# Mutations in a minibinder against stringent starvation protein B

The target was stringent starvation protein B from Campylobacterales.

Target sequence: MLDSVINNKEFTQMMQKHIQELIIHFFQKEQNFGILCKIEDALFEPSLPEDIVSEFRPLTLFFLAGYTFETAHIQDNNLVFEAGFGTENFGSLVHVPLVSIMQIIVDETPVMINLAIYQPEDVPTKVSDKKGEKNSMASFLSNPENSRFVKDKK

Starting binder sequence: PTAAELLQAFLELTSREVREVRKRLAPRVRRYEELKARLEAGPGGEEAARLRAEMKSLSSPPSVLNDEVHDLYEAFRRAL

The two are predicted to dock like this:
């Protein structure tokens, strides 16, 4: 029962949409939050040195606050933000697929729990471009430099 | 243990780990907000550049969670 629900492709797509809407809401409210994800699902730009990667554990918490929050945006169904790594504070732009976010956390409490199983081939990198999908999300994701996180200025 | 019990244990342990992470990050967040407020007061170019540089150095590092958190999650998956 639960196993068939969390492996269902439509459930995964529904959870991705809910995750996206919640994160955009938090951006608009200037609300800090954390995400729990599997580090293997994250992509780094630039790639991280191997000595940093070797220290990762399977589950990683990224807390989006301060500078990291101010850099955060949604692009191509990914949550994207700058983080510093290792003792030298190696900077990298982190890309986390929205559907791979296992929890969204406010303070110390999960406000969203995603049990969907991340399967990259089942997640469209580009949903049917305007079939019932809001292209305002794509406009929001195209990252205009001064309006992304402001109130209702847009 | 049942899948439900494993999931609950996973959620409870994760929340404890999150609390500790928030304690460690709190000073960095407070310092960042202080610098942001000073920057919004409109200082000149050189001071603004210095403030922005310090603000960037306060990025949040990833927090490595105890392996037990992952172990509980995987046990939950296997119990399904």
């Amino acid at each position: 029962m639960l196993d068939s629900v969390i492996n269902n492709k439509e459930f995964t797509q529904m959870m991705q949409k809910h995750i996206q809407e919640l994160i955009i809401h938090f951006f608009q409210k200037e609300q800090n939050f954390g995400i729990l994800c599997k580090i293997e699902d994250a992509l780094f730009e630039p790639s991280l040195p191997e000595d940093i990667v070797s220290e990762f554990r399977p589950l990683t918490l990224f807390f989006l606050a301060g500078y990291t929050f101010e850099t955060a945006h949604i692009q191509d169904n990914n949550l994207v933000f700058e983080a510093g790594f290792g003792t030298e504070n190696f900077g990298s732009l982190v890309h986390v697929p929205l559907v791979s976010i296992m929890q969204i956390i406010v303070d110390e409490t999960p406000v969203m729990i995603n049990l969907a199983i991340y399967q990259p081939e089942d997640v469209p990198t580009k949903v049917s471009d305007k079939k019932g999908e809001k292209n305002s999300m794509a406009s929001f994701l195209s990252n205009p430099e001064n309006s992304r996180f402001v109130k209702d200025k847009k | 243990p049942t899948a439900a019990e494993l999931l609950q244990a996973f959620l409870e342990l994760t929340s404890r780990e999150v609390r500790e992470v928030r304690k460690r990050l709190a000073p960095r967040v407070r310092r960042y907000e202080e610098l942001k407020a000073r920057l919004e007061a409109g200082p000149g170019g050189e001071e603004a550049a210095r403030l922005r540089a310090e603000m960037k150095s306060l990025s949040s590092p990833p927090s490595v969670l105890n392996d037990e958190v992952h172990d509980l999650y995987e046990a939950f998956r296997r119990a399904l």

All structures here were predicted, and every verdict on binding was computed from their interfaces rather than measured.

## Tyr73Leu

The first candidate changed Tyr73, which lay in the binder's third helix against target Met102. Leucine was computed to be neutral, so the parent sequence stayed. It kept Met102 and also reached target Leu59, suggesting that this site did not require a ring.

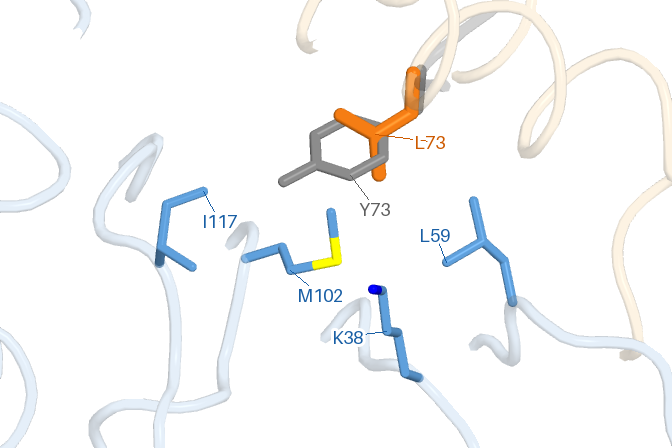
Tyr73Leu is shown with target Leu59 and Met102, with the old side chain gray, the new one orange and target residues blue. The close-ups each come from a single predicted structure, whose polar contacts are dashed; only those that persist from model to model count as bonds in the text.

## Tyr73Phe

This mutation removed only the hydroxyl from the same tyrosine beside target Met102. The calculation showed no preference, and Tyr73 stayed. Phenylalanine still met Met102, so the hydroxyl probably contributed little.

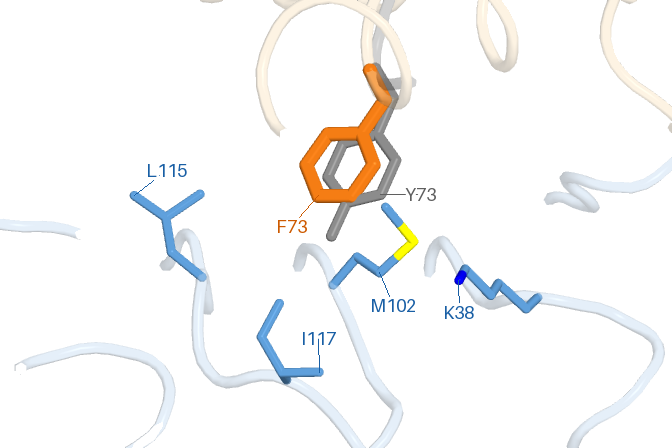
Tyr73Phe is shown with target Lys38, Met102, Leu115 and Ile117.

## Lys36Met/Met55Ala

Binder Lys36, in helix 1, formed a salt bridge with target Glu70, while Met55, in helix 2, grazed target Tyr67. The pair was computed to be neutral and was dropped. Met36 found no stable partner and Ala55 remained marginal, so the bridge appeared dispensable.

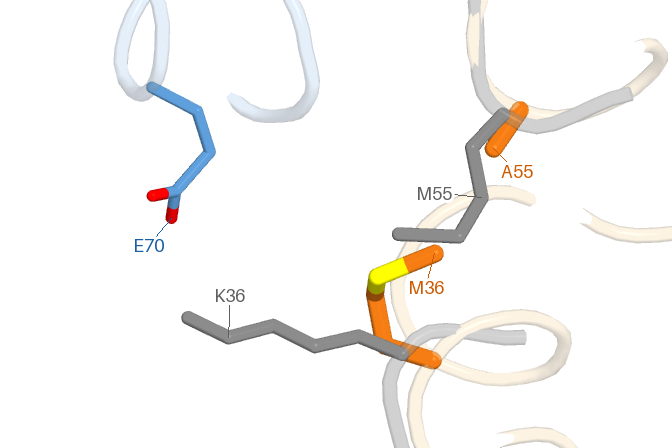
Lys36Met/Met55Ala is shown with target Glu70.

## Phe76Val

Phe76, late in the binder's third helix, rested against target Leu2 and Leu115. Valine was disfavored by the calculation and discarded. It held neither leucine, and binder Leu7 also lost target Leu115. The smaller side chain probably could not cover this hydrophobic patch.

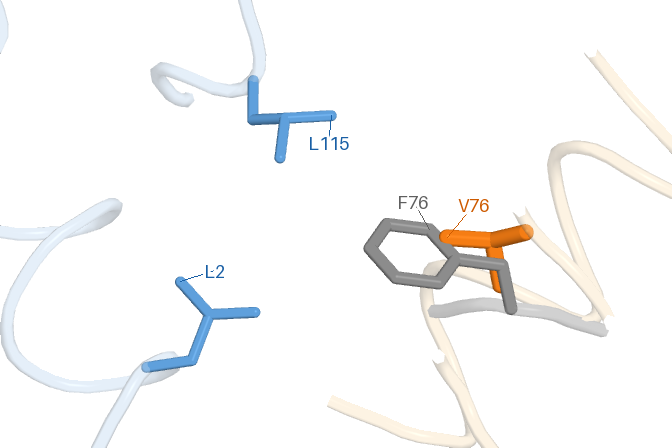
Phe76Val is shown with target Leu2 and Leu115.

## Phe10Trp

In the binder's first helix, Phe10 touched target Leu59. Tryptophan was computed to be favorable and entered the parent sequence. It exchanged Leu59 for target Leu36, Met102 and Gln103, although binder Leu65 lost its contact with that Leu36. The larger indole likely filled this largely nonpolar strand surface more completely.

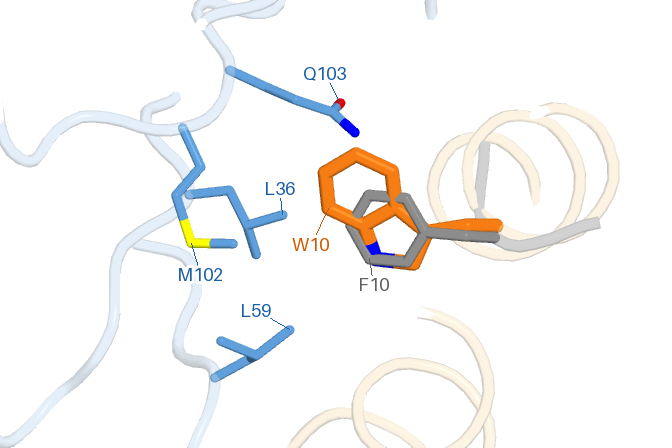
Phe10Trp is shown with target Leu36, Leu59, Met102 and Gln103.

## Arg22Asn

Binder Arg22, in helix 1, lay against target Phe63 and made a salt bridge with target Asp107. The calculation was indifferent to asparagine, which was not kept. Asn22 hydrogen-bonded to the Asp107 backbone instead, perhaps offsetting the lost contacts.

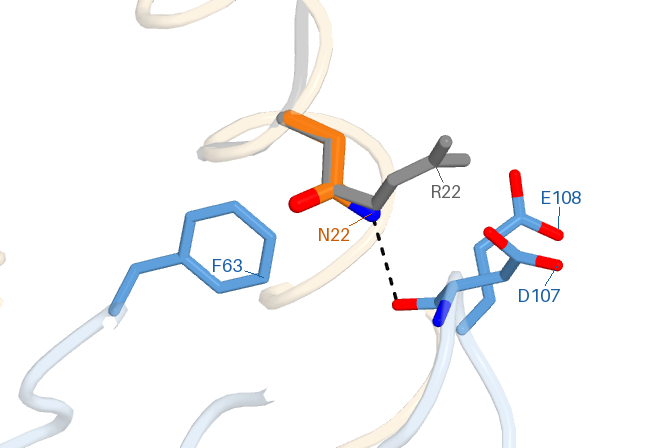
Arg22Asn is shown with target Phe63, Asp107 and Glu108.

## Arg19Tyr/Tyr32Asn/Lys56Trp

In helix 1, binder Arg19 paired with target Glu108, and Tyr32 covered target Gly66, Tyr67 and Glu70, hydrogen-bonding to the last. Lys56, in helix 2, touched target Tyr67 and paired with target Glu82. This candidate was computed to be unfavorable and was set aside.

Trp56 spread over target Tyr67, Glu82, Gly84 and Gly91, but both salt bridges vanished and Asn32 retained only target Gly66. The losses may have outweighed the added surface, though no single mutation could be blamed.

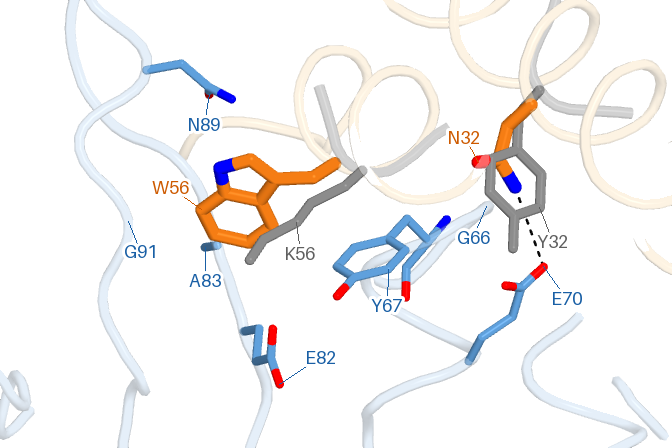
Lys56Trp and Tyr32Asn are shown with target Gly66, Tyr67, Glu70 and Glu82.

## Ser60Pro/Val64Asn

Both positions sat in the binder loop between helices 2 and 3. Ser60 hydrogen-bonded to the backbone of target Phe63 and, through its own backbone, to target Thr68. Val64 leaned on target Arg57. The calculation favored the pair, and both joined Trp10 in the parent sequence.

Pro60 traded those bonds for nonpolar contact with target Phe63 and Ala65. Asn64 touched target Phe56 and bonded to the backbone of target Glu55 and Arg57, while binder Leu65 gained a main-chain hydrogen bond with target Leu59. Together the mutations probably seated the loop better along the target strand.

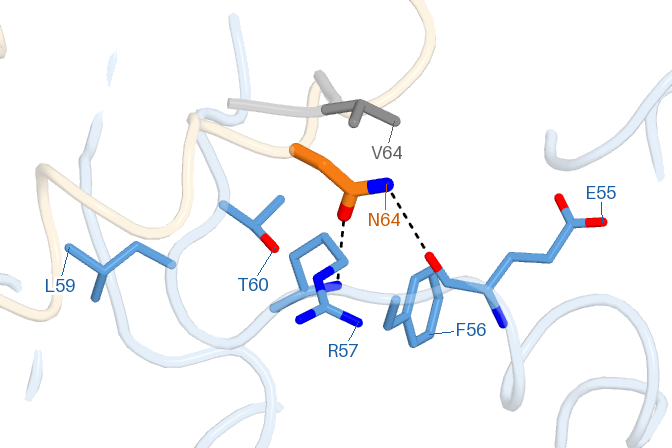
Val64Asn is shown with target Glu55, Phe56 and Arg57.

## Val18Leu/Arg19Glu/Pro60Gln

Binder Val18, in helix 1, sat against target Leu61 and Ile105. Arg19 paired with target Glu108, and Pro60 touched target Phe63 and Ala65. The combination was disfavored by the calculation and not retained.

Leu18 and Gln60 kept the old partners and added target Glu108 and Thr68, respectively, but Glu19 put a negative charge beside Glu108. Repulsion was a plausible cause, although crowding by leucine or the loss of proline could also have mattered.

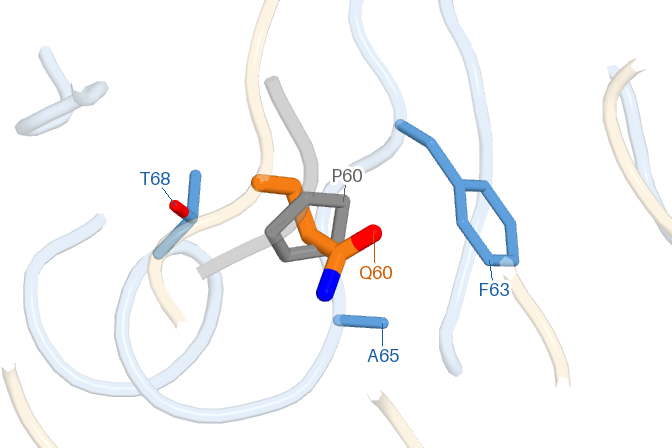
Pro60Gln is shown with target Phe63, Ala65 and Thr68.

## His70Asn

His70, in the binder's third helix, contacted target Pro58 and Leu59. Asparagine made no appreciable computed difference, so histidine stayed. The smaller amide reached the same residues, which suggested that the imidazole ring was unnecessary.

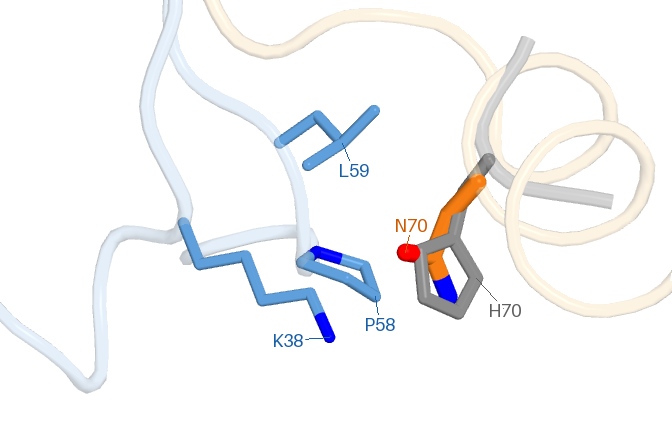
His70Asn is shown with target Lys38, Pro58 and Leu59.

## Leu7Glu/Arg19Thr

On helix 1, binder Leu7 touched target Leu115, and Arg19 bridged to target Glu108. The calculation rated this candidate level with the parent sequence, which stood. Glu7 only brushed Leu115, and Thr19 touched Glu108 without a charge pair. Neither original interaction seemed essential.

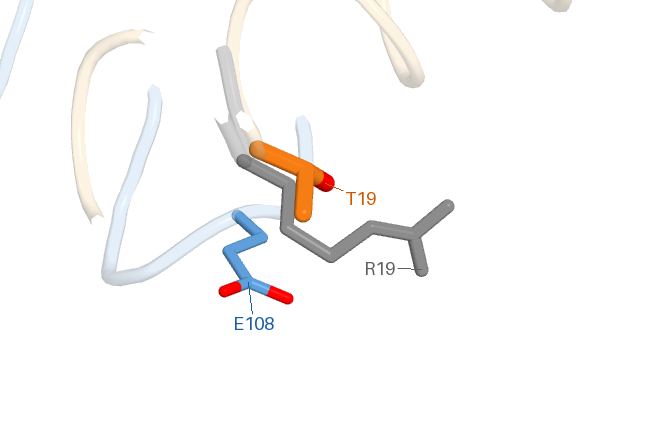
Arg19Thr is shown with target Glu108.

## Pro62Ala/His70Asp

Pro62, in the binder loop, nestled against target Phe62 and Phe85, while His70 met target Pro58 and Leu59. The computed effect was neutral, and neither mutation was kept.

Ala62 still touched both rings. Asp70 gained a salt bridge with target Arg57 and a hydrogen bond to the target Leu59 backbone, but binder Leu65 lost its own bond there. Gains and losses may have cancelled.

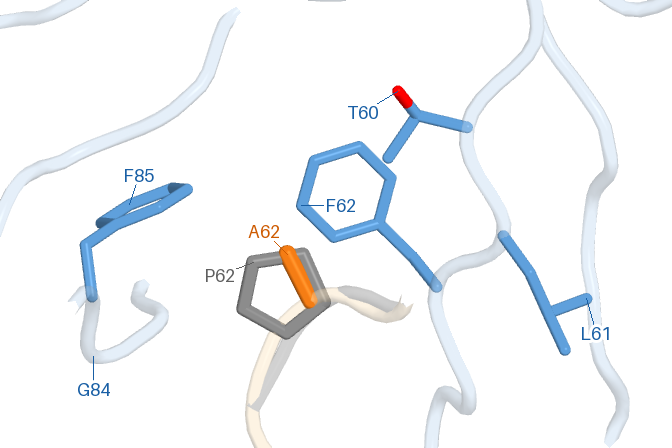
Pro62Ala is shown with target Phe62 and Phe85.

## Leu7Phe/Val21Arg/Glu74Ala

Binder Leu7 and Val21, in helix 1, touched target Leu115 and Leu61, respectively, and Glu74, in helix 3, paired with target Lys38. Neither favored nor disfavored by the calculation, the set was left out. Phe7 added target Ile113, Arg21 shifted to target Phe63, and Ala74 lost the bridge. Extra aromatic contact possibly balanced that loss.

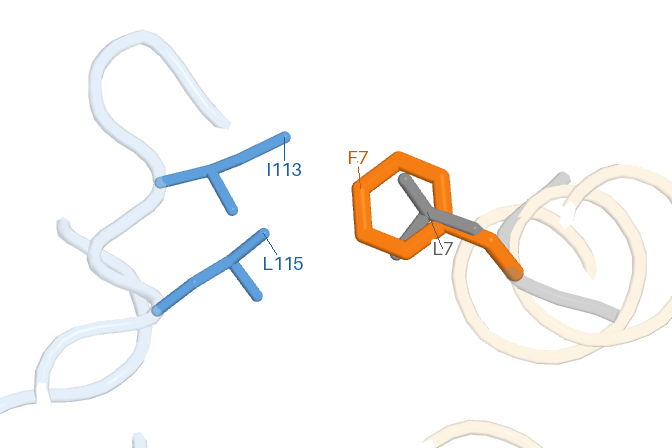
Leu7Phe is shown with target Ile113 and Leu115.

## Val18Leu/His70Val

Binder Val18 contacted target Leu61 and Ile105, and His70 lay over target Pro58 and Leu59. This candidate was computed to be strongly unfavorable and was rejected.

Both replacements kept their partners, and the only loss was between binder Trp10 and target Leu36, so the contacts did not explain so large a drop. Leucine may have fitted poorly, or valine's low helix propensity may have hurt, but neither mutation was tried alone.

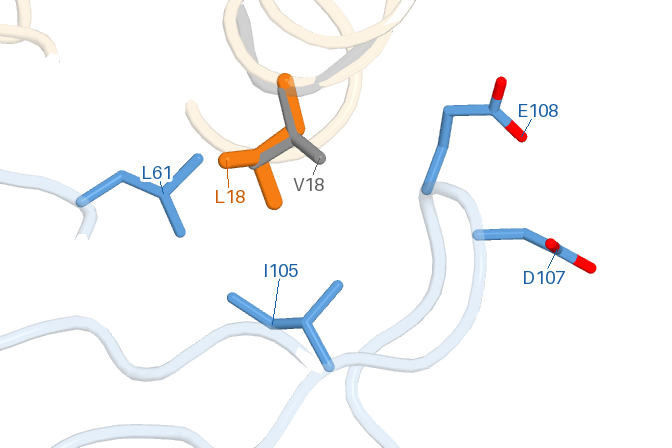
Val18Leu is shown with target Leu61, Ile105, Asp107 and Glu108.

## Arg22Lys/Arg77Lys

Binder Arg22 held target Asp107 through a salt bridge and a bond to its backbone, while Arg77, in helix 3, touched target Ile117. The lysines came out neutral in the calculation and were not adopted. Lys22 preserved the bridge, and Lys77 kept Ile117 despite lying near the like charge of target Lys38. Either long, basic side chain apparently served.

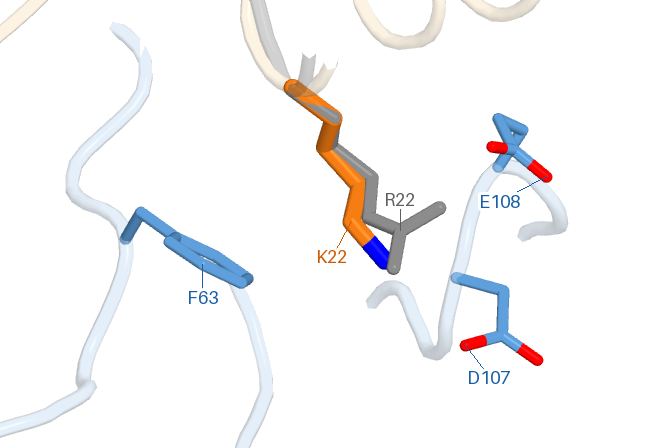
Arg22Lys is shown with target Phe63, Asp107 and Glu108.

## Ser59Arg/Pro60Leu/Leu65Met

In the binder loop, Ser59 only skimmed target Tyr67 and Thr68, and Pro60 rested on target Phe63 and Ala65. Leu65 touched target Leu36 and shared a main-chain hydrogen bond with target Leu59. The trio was favored by the calculation and became part of the parent sequence.

Arg59 stretched across target Tyr67, Ala83, Gly84 and Gly91, forming a salt bridge with target Glu82 and hydrogen bonds with target Asn89. Leu60 kept proline's partners, and its backbone bonded to target Thr68 and Gly84. Met65 retained leucine's interactions and also lay along target Leu59, Thr60 and Leu61. Longer side chains and a backbone freed from the proline ring probably improved the fit, though their shares could not be separated.

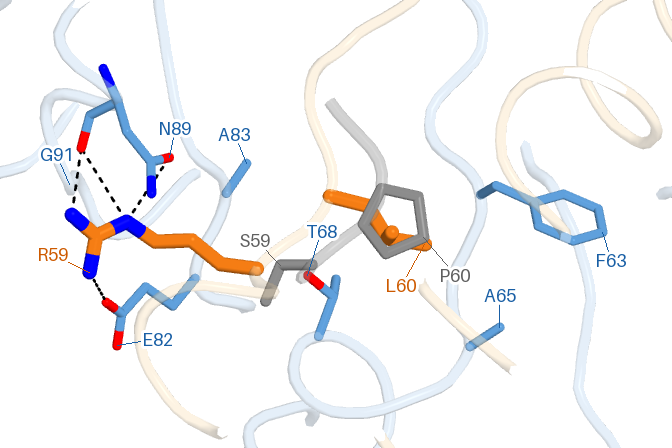
Ser59Arg and Pro60Leu are shown with target Phe63, Ala65, Thr68, Glu82 and Asn89.

## Glu12Ala/Asp67Glu/His70Asn

Binder Glu12, in helix 1, had no lasting target contact. In helix 3, Asp67 paired with target Arg57, and His70 touched target Pro58 and Leu59. The calculation found little difference, leaving the parent sequence unchanged. Ala12 stayed off the interface, Glu67 scarcely reached Arg57, and Asn70 bonded to the Leu59 backbone, perhaps compensating for the lost bridge.

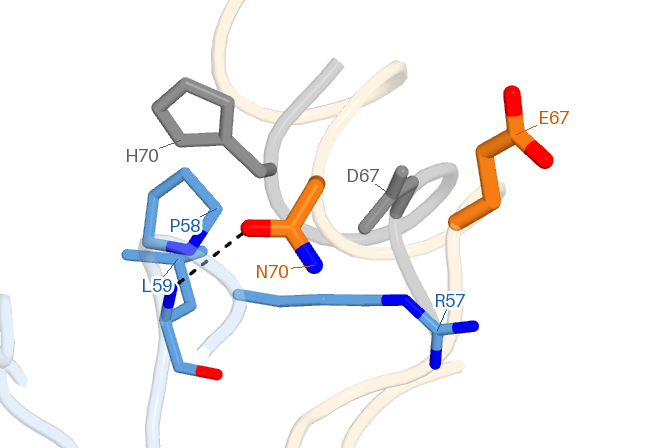
His70Asn and Asp67Glu are shown with target Arg57, Pro58 and Leu59.

## Asn64Asp

Binder Asn64 touched target Phe56 and Arg57 and bonded to the backbone of target Glu55 and Arg57. Aspartate was computed to be neutral and was not carried forward. Lacking the amide donor, it lost those bonds and touched only Arg57. The bonds were therefore probably not essential, at least in this version of the loop.

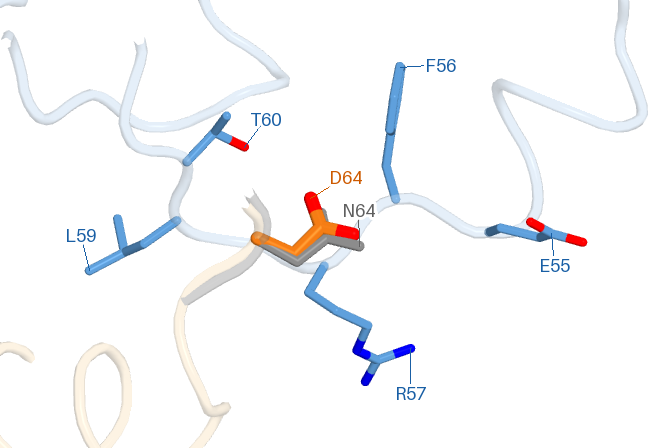
Asn64Asp is shown with target Glu55, Phe56 and Arg57.

## Arg19Pro/Tyr32His/Glu74Val

Binder Arg19 and Glu74 formed salt bridges with target Glu108 and Lys38, respectively, and Tyr32 covered target Gly66, Tyr67 and Glu70. This candidate roughly tied with the parent sequence in the calculation and was not kept. Both bridges disappeared, but His32 preserved tyrosine's partners and hydrogen-bonded to Glu70, so another polar ring seemed adequate. The contacts did not explain why a mid-helix proline was tolerated.

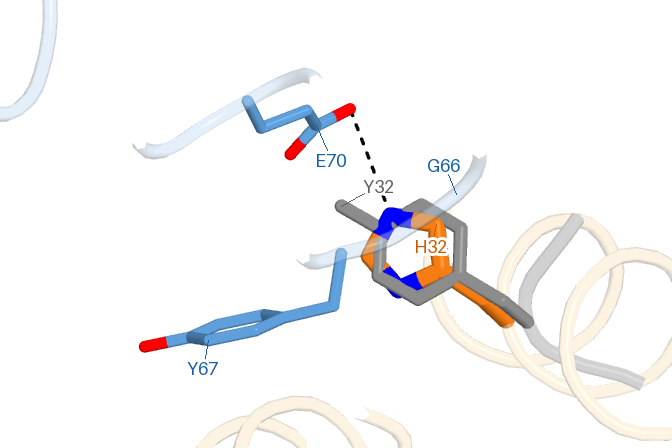
Tyr32His is shown with target Gly66, Tyr67 and Glu70.

## The resulting design and the target's preferences

The best design carried Phe10Trp/Ser59Arg/Ser60Leu/Val64Asn/Leu65Met and was computed to be far more favorable than the start.

Final binder sequence: PTAAELLQAWLELTSREVREVRKRLAPRVRRYEELKARLEAGPGGEEAARLRAEMKSLRLPPSNMNDEVHDLYEAFRRAL

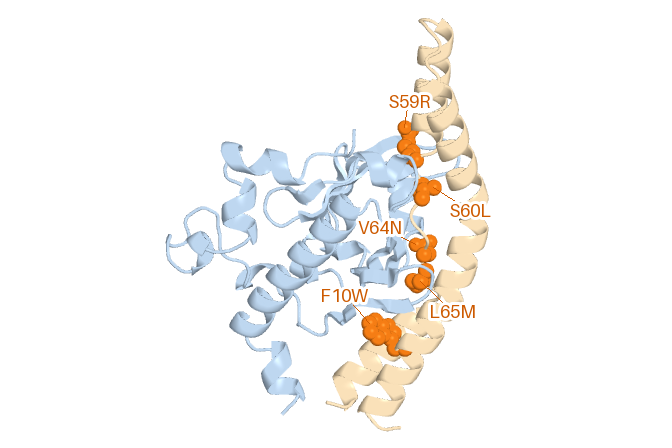
The final complex is shown with the target pale blue, the binder pale orange and side chains that differ from the start as orange spheres.

The predictions favored large aromatics on the target's hydrophobic patches: binder Trp10 against target Leu36, Met102 and Gln103, and binder Phe76 against target Leu2 and Leu115. Single mutations supported both. They also favored, as groups, loop residues that combined side-chain coverage with backbone hydrogen bonds: arginine at binder position 59 facing target Glu82, nonpolar leucine and methionine at 60 and 65, and a small polar residue at 64.

Elsewhere on the binder, the predictions accepted tyrosine, phenylalanine or leucine at 73, a polar ring at 32, and histidine, asparagine or aspartate at 70. Several salt bridges could be given up at little computed cost.

The clearest change to avoid was shrinking binder Phe76 to valine. Leucine at 18, valine at 70, an acid at 19 facing target Glu108, and asparagine at 32 were also suspect, though each was disfavored only in combination with other mutations.